# Fitting a helical minibinder to a bacterial hydrolase-domain protein

The site on this bacterial 3-keto-disaccharide hydrolase domain-containing protein sets aromatic rings among acidic, basic and amide side chains, many of them on loops. A binder has to cover the nonpolar surface while finding partners for any polar groups it takes out of water. Here that job falls to a helical minibinder of 65 residues.

All structures and outcomes are computed rather than measured, with each effect derived by comparing predicted interfaces.

Target sequence: MLRSSLSLCLAFVVGSIAASSHAEEAPLNVPPAGYVALFNGKDLAGWRGGTTEDPQKRRDLSEEERAKKDKASVEDIHKHWTVENGELVNDGNGLYLTTDKDYGDFELLLEYKTVAKADSGIYLRGMPQVQIWDYTKEGGKWDRNADKGSGGLFNNPKGEPGQLPLVLADRPFGQWNTFKIQMVGENVTVHLNDKLVVDNAKMHNYFAKEKPVPAAGPIQLQTHGGEIRWKNVFLKELSAAK

Starting binder: DDDEELDYDRAKGLLAQHKYELEVAKEAGDEEAEAKARRLLKRLKQRMRDELGYTDEEIKRESGM

This is the structural model for those sequences.
Amino acid sequence: MLRSSLSLCLAFVVGSIAASSHAEEAPLNVPPAGYVALFNGKDLAGWRGGTTEDPQKRRDLSEEERAKKDKASVEDIHKHWTVENGELVNDGNGLYLTTDKDYGDFELLLEYKTVAKADSGIYLRGMPQVQIWDYTKEGGKWDRNADKGSGGLFNNPKGEPGQLPLVLADRPFGQWNTFKIQMVGENVTVHLNDKLVVDNAKMHNYFAKEKPVPAAGPIQLQTHGGEIRWKNVFLKELSAAK
Amino acid sequence: DDDEELDYDRAKGLLAQHKYELEVAKEAGDEEAEAKARRLLKRLKQRMRDELGYTDEEIKRESGM
């Protein structure tokens, strides 16, 4: 008479070994503690297509108009944004990859890799942008200060803090660059490859120069005519003080 | 307003938008929308040259056209 009522051998024990804390390289697209992954490593879930457009105008659309626009935009990003071996790849075309969710105060981590003559940017709350470009003379943008490097708040007024990066911190093409970007209130701090390039500078409202940046808006990854690869795109929302 | 000076990010955004509109029009066989998108691209490329100092090579590279 065999009784195999093993119904209470709980599989929850497997989860407890997740406390291992030693010596392994961080897994691709797995966020550190306190962060979420904006890119899941597999598909474009959580993203839509966008361009440079005022977040307020988007809020003023009806739900029906917004849903129609978003559906068409999602179809477009799948033509130009792909996932290859856990890397998010843009072919240089299409709408900008834009988070469905809006974010207020945050710390953003990401890695990117470019080719010669590449140009891109990271929009914060829908505001252009933390600049990415080819810093070399051959890139042809020294007339726009590309010789100063990436990571500046490109659309800040000329001569204002953060408009130019403090140092050239870019790595050569084909190598991964790492950003750490903190936005609290209107102020942005940027590290590129662990070097401070923007030191707590006010980001200006691109769409309404007399107003502060909006309290919240999307993160966007710009397309601009050259292949760019992204990975390890992580965000930590910072608690608002009451 | 419509007379505002073009800057680099507005030009990039409009370029992306008009290329997207052109692709949609071509896929739909919508000749009127295709012609409109082509006119907007032509005007934008001219403004990029005249107002922002883009070279023809830069425009071709960035637009794919």

## Helix 1 and the residues facing the target's R144

The first design has two replacements, Y to K at position 20 and E to D at position 58. Y20, on the binder's helix 1, rests against the target's D76 and L95, while E58, on helix 3, forms a salt bridge with the target's R144.

It would seem that the pair leaves predicted affinity far lower, and the starting design stays. The binder can no longer be placed reliably. Lysine is plausibly a poor substitute for a ring lying against leucine, but the two effects cannot be separated.

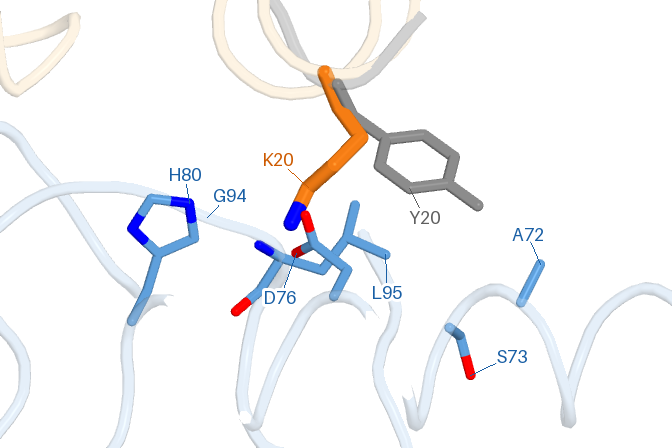
Y to K at position 20, laid onto the earlier design's pose, with the old side chain gray, the new one orange and target residues, including D76 and L95, blue. Here and below, any dashes link polar atoms that lie close in one sampled model; the text counts only contacts that most of the models share.

The next design combines Y to R at position 8, D to N at position 9, Y to M at position 54 and E to Q at position 62. Binder Y8 lies against target R144 and F154, and binder D9 hydrogen-bonds to target Q129 and N155. Binder Y54 grazes target R144, while binder E62 pairs with target K141 and hydrogen-bonds to H224.

In this mutant, predicted binding is greatly diminished, and it is set aside. No dependable pose emerges. Losing a ring and two acids disturbs too much at once to blame any single replacement.

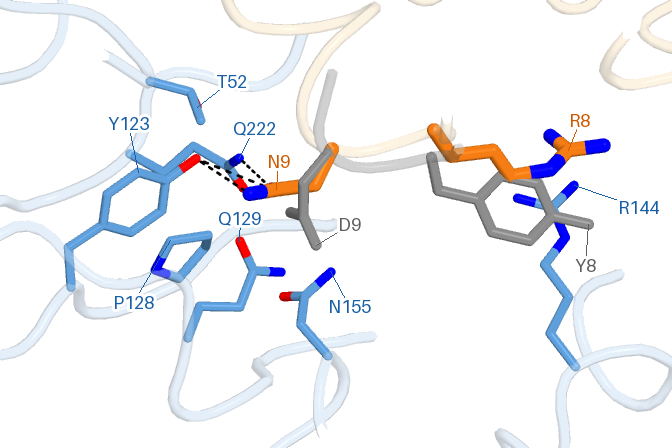
D to N at position 9 and Y to R at position 8, with target residues including Q129, R144 and N155.

Y to W at position 8 comes with E to T at position 58. Both original residues contact the target's R144, and the tyrosine also meets its F154.

The prediction is of a much worse binder, so neither is kept. Again the placement is uncertain. The larger indole may not fit, or threonine may cost a salt bridge and some helix stability.

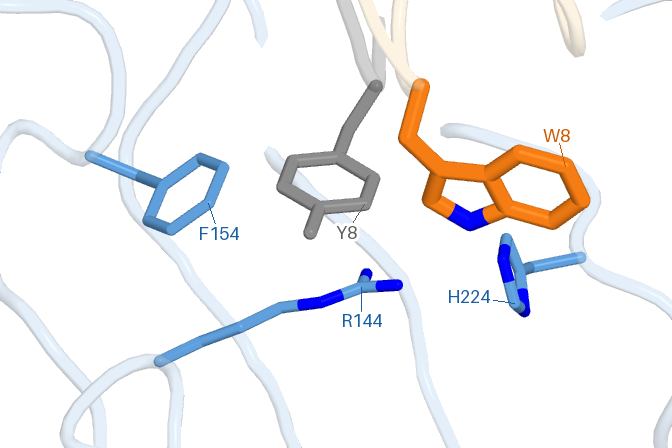
Y to W at position 8, beside target R144, F154 and H224.

Next come R to M at position 10 and Y to F at position 20. Binder R10 has a backbone hydrogen bond with target Y206, and binder Y20 covers target D76 and L95.

These replacements appear to leave predicted affinity higher, and this becomes the best design so far. Binder M10 keeps the backbone bond and adds packing against target Y206, while binder F20 reaches target A72 and S73 as well as D76 and L95. Better nonpolar packing is the likely reason, though either position could supply it.

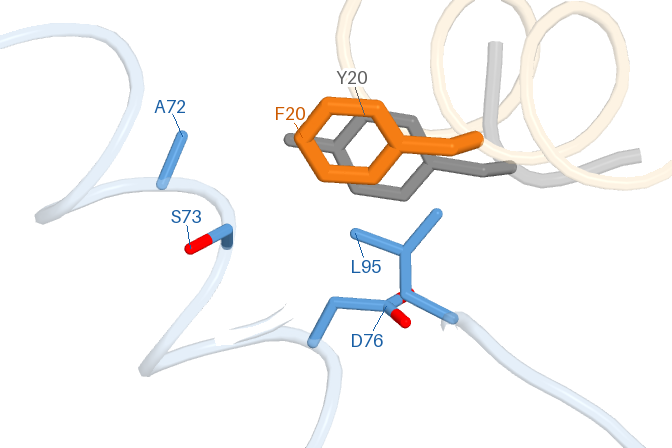
Y to F at position 20, with target A72, S73, D76 and L95.

On that background, Y to Q at position 54 alters a binder loop residue that only brushes the target's R144.

The mutant's modelled binding is diminished, and tyrosine stays. Glutamine makes no lasting contact, although binder E58 regains its salt bridge with target R144. The contacts explain little here; perhaps the ring supports the binder's own fold.

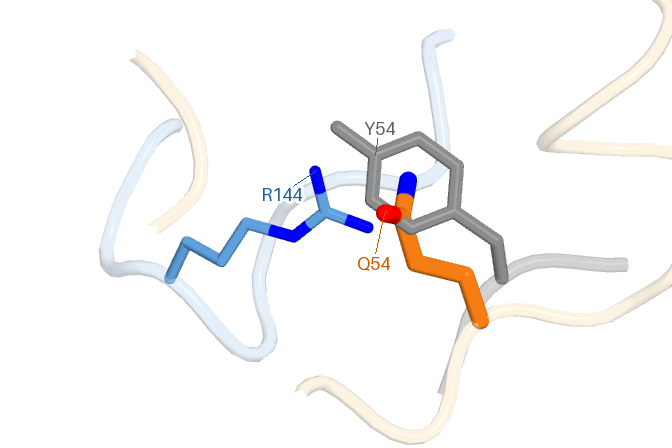
Y to Q at position 54, near target R144.

## The middle of helix 1

This design carries G to Q at position 13 and A to Q at position 16. Binder G13 has a backbone hydrogen bond with target Y96, and binder A16 lightly touches target T51, G94, L95 and Y96.

It is computed to be a far worse binder and is dropped. No convincing pose remains. The helix probably runs too close to the target here to admit two long side chains, though one alone could be responsible.

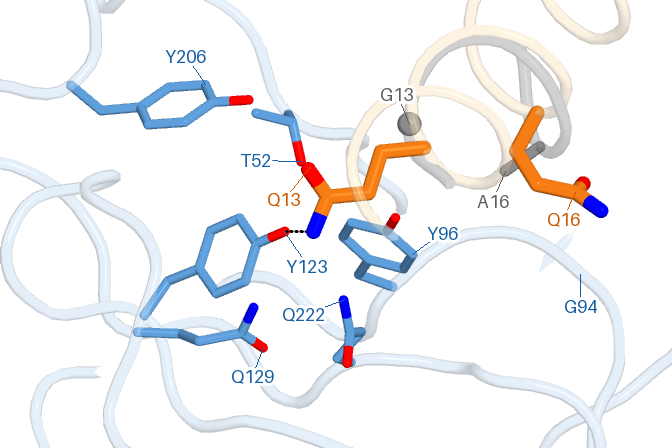
G to Q at position 13 and A to Q at position 16, with target residues including T52, G94 and Y96.

Another design joins E to D at position 4, F to M at position 20, E to Y at position 27 and Y to F at position 54. Binder E4 has no regular partner, and binder F20 covers target A72, S73, D76 and L95. Binder E27 pairs with target K79, and binder Y54 skims target R144.

The combination would seem to leave predicted affinity much lower, and none of it is kept. Methionine packs only against target L95, and the other new residues make no stable contact. New hydrogen bonds from binder K12 and E62 to target H224 do not compensate. The shrunken patch at position 20 is one plausible contributor.

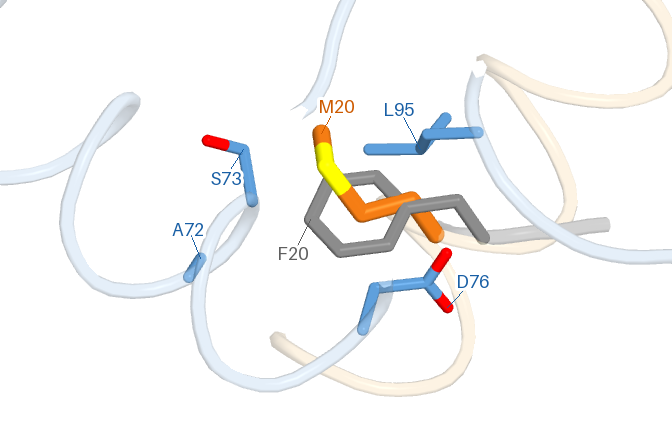
F to M at position 20, with target A72, S73, D76 and L95.

F to L at position 20 revisits the ring on that patch, alongside R to K at position 61, where the arginine just reaches target K117 and G225.

Predicted binding is diminished in this mutant, so the best design so far stands. Leucine holds target A72 and D76 but loses S73 and L95, and lysine only grazes target G225. Binder E27 loses its salt bridge, while binder M10 picks up target F207. A flat ring may span this patch better than an aliphatic chain.

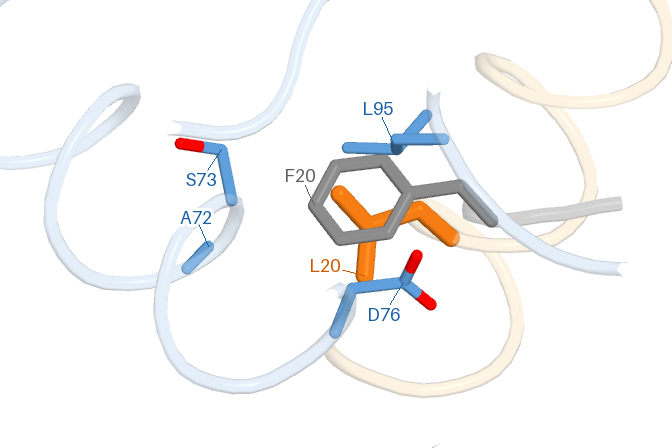
F to L at position 20, with target A72, S73, D76 and L95.

## Helix 3, the loop before it and the target's D76

E to V at position 58 replaces a residue with no persistent target contact in the best design so far.

The result is expected to be a worse binder and is discarded. Valine finds no partner either, and binder M10 gains packing against target F207, so the contacts do not explain the loss. Valine's branching near the backbone may unsettle the helix.

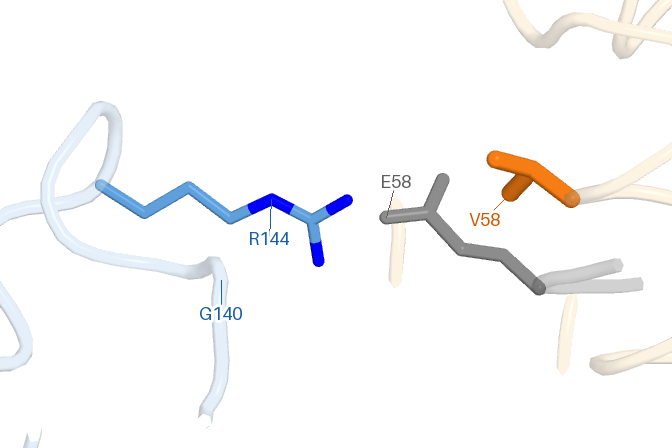
E to V at position 58, near target G140 and R144.

One turn along, E to Y at position 62 replaces a glutamate that now only skims target H224 and G225.

It would seem that tyrosine leaves predicted affinity higher, and it is carried forward. The ring settles against both target residues. Since this replacement comes alone, the gain belongs to it, probably because a ring covers the histidine and glycine without the cost of stripping water from a carboxylate.

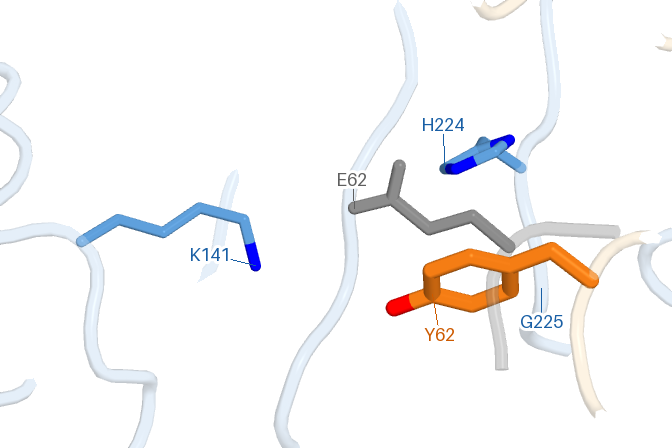
E to Y at position 62, with target K141, H224 and G225.

The following design brings E to R at position 23, V to Q at position 24, E to Q at position 58 and S to F at position 63. Binder V24 brushes target A72, and the others have no consistent contact.

The mutant's modelled binding is enhanced, making it the best design so far. Binder R23 forms a salt bridge with target D76, and binder F63 takes over the packing on target H224 from binder Y62. The glutamines at 24 and 58 merely graze target A72 and D143, respectively.

Elsewhere, binder Y8 gains a hydrogen bond to target D119, and binder D9 trades a backbone bond to target T52 for packing against F154 and N155. Binder E27 no longer sits close to the like charge of target E75. The new charge pair and ring are attractive explanations, but neither is tested alone.

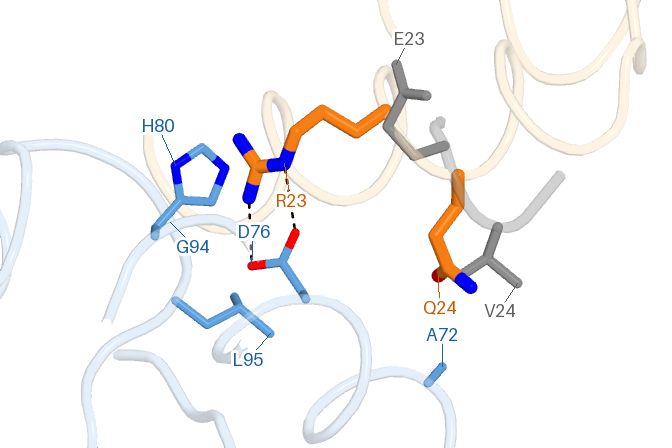
E to R at position 23 and V to Q at position 24, with target residues including A72, D76 and H80.

Y to K at position 54 returns to the loop, where the tyrosine now hydrogen-bonds to target R144.

The prediction points to a worse binder, and tyrosine is retained. Lysine only brushes target D143, and binder Y8, D9 and A16 lose packing against target F154, N155 and Y96, respectively. As glutamine also fares poorly here, the tyrosine may help hold the helices in position.

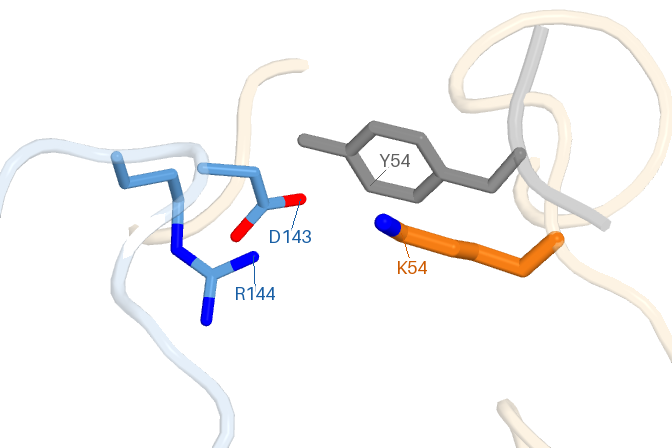
Y to K at position 54, near target D143 and R144.

## The edges by the target's K79 and K57

E to D at position 27 shortens the acid that pairs with target K79.

This appears to leave predicted affinity about where it was, and glutamate stays. Aspartate makes the same salt bridge, presumably because the flexible lysine can follow it.

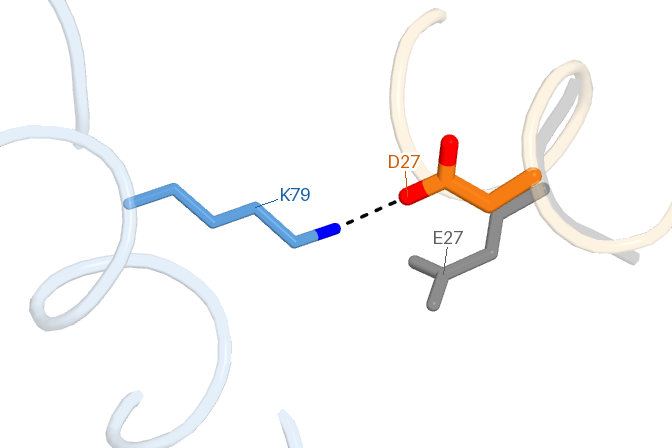
E to D at position 27, beside target K79.

E to D at position 4 makes the same exchange in the binder's opening loop, where the glutamate scarcely reaches target K57.

Computed binding is essentially preserved in the mutant, which is not adopted. Aspartate gains a salt bridge with that lysine, but an ion pair on a mobile loop may be worth little.

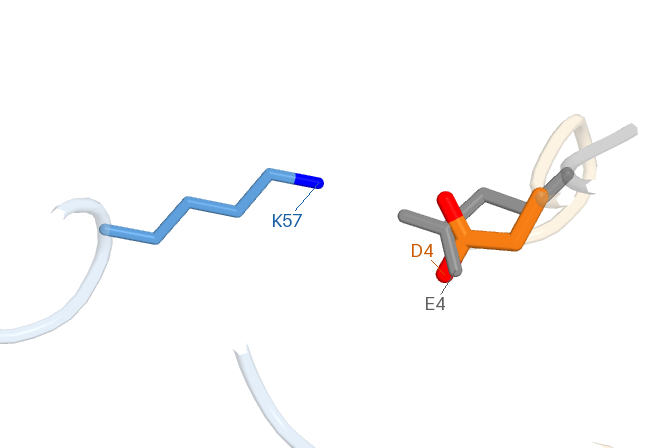
E to D at position 4, beside target K57.

E to P at position 27 puts proline in place of the acidic partner of target K79.

By the prediction this is probably a neutral change, and the best design so far stands. Proline has no stable target contact, which suggests that the salt bridge contributes little.

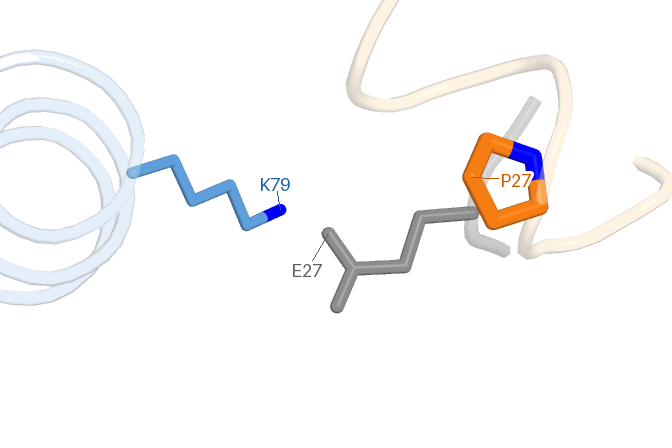
E to P at position 27, near target K79.

## Across helices 1 and 3

K to H at position 19 is paired with R to G at position 61. Binder K19 lightly touches target N93. Binder R61 now lies against target G140, hydrogen-bonds to its backbone and forms a salt bridge with target D143.

Together they would seem to leave predicted affinity far lower, and both are dropped. Histidine has no lasting partner, and glycine only grazes target G225. Binder Y8 loses its bond to target D119, binder D9 loses its packing, and binder R23 approaches the like charge of target K79. New hydrogen bonds to target T52 and H224 do not make up for this. Losing the arginine may loosen the whole pose, although position 19 could share the blame.

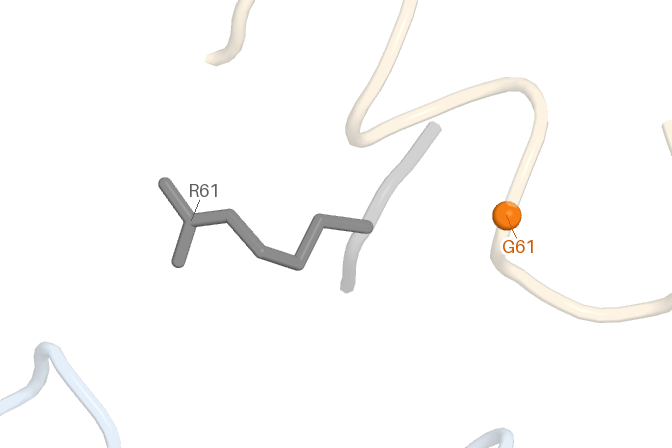
R to G at position 61, with the old binder laid onto the new pose and no target residue near enough to draw.

Another design combines A to V at position 16, R to Y at position 23, R to Q at position 61 and Y to L at position 62. Binder A16 rests on target Y96, binder R23 pairs with target D76, and binder R61 holds target G140 and D143. Binder Y62 now lies along target K141, D143 and R144, with a hydrogen bond to D143 and a backbone one to H224.

Predicted binding is diminished, and the mutant is not kept. Valine adds packing against target T51 and G94, and the new tyrosine engages target K79, but positions 61 and 62 nearly let go. Binder Y8, D9 and E27 also lose contacts. The losses on helix 3 may outweigh the added packing on helix 1.

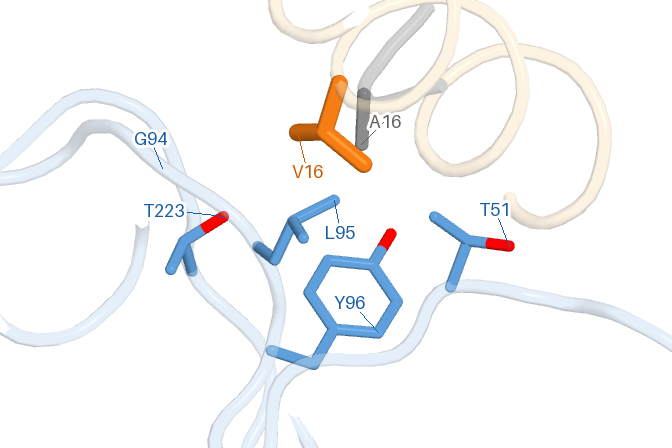
A to V at position 16, with target residues including T51, G94 and Y96.

## The whole interface

The best design overall is predicted to bind far better than the start, with a confidently modelled interface. It carries M10, F20, R23, Q24, Q58, Y62 and F63.

Final binder: DDDEELDYDMAKGLLAQHKFELRQAKEAGDEEAEAKARRLLKRLKQRMRDELGYTDEQIKRYFGM

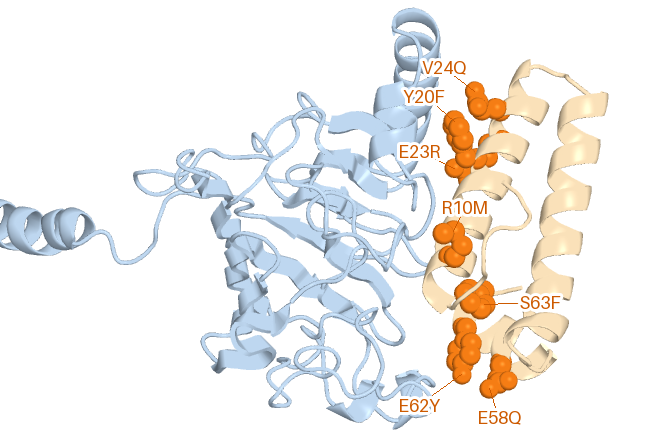
The final complex, with the target pale blue, the binder pale orange and side chains that differ from the start as orange spheres.

On helix 1, the predictions favor keeping a polar network: binder Y8 and K12 on target D119, and binder D9 on target Q129 and N155. They favor methionine at 10 against target Y206, small residues at 13 and 16 near target Y96, phenylalanine at 20 over target A72 and L95, and arginine at 23 opposite target D76. These preferences rest on modelled contacts and grouped replacements, so each is tentative.

The clearest evidence is for tyrosine at 62, by the target's loop from K141 to R144, and tyrosine at 54, by its R144. Around them, the predictions favor arginine at 61 for target D143 and phenylalanine at 63 for target H224. Salt bridges at binder positions 4 and 27 appear optional. The changes to avoid are long side chains at 13 and 16 together, loss of the rings at 20, 54 or 62, and poor helix formers on helix 3, such as valine at 58 or glycine at 61.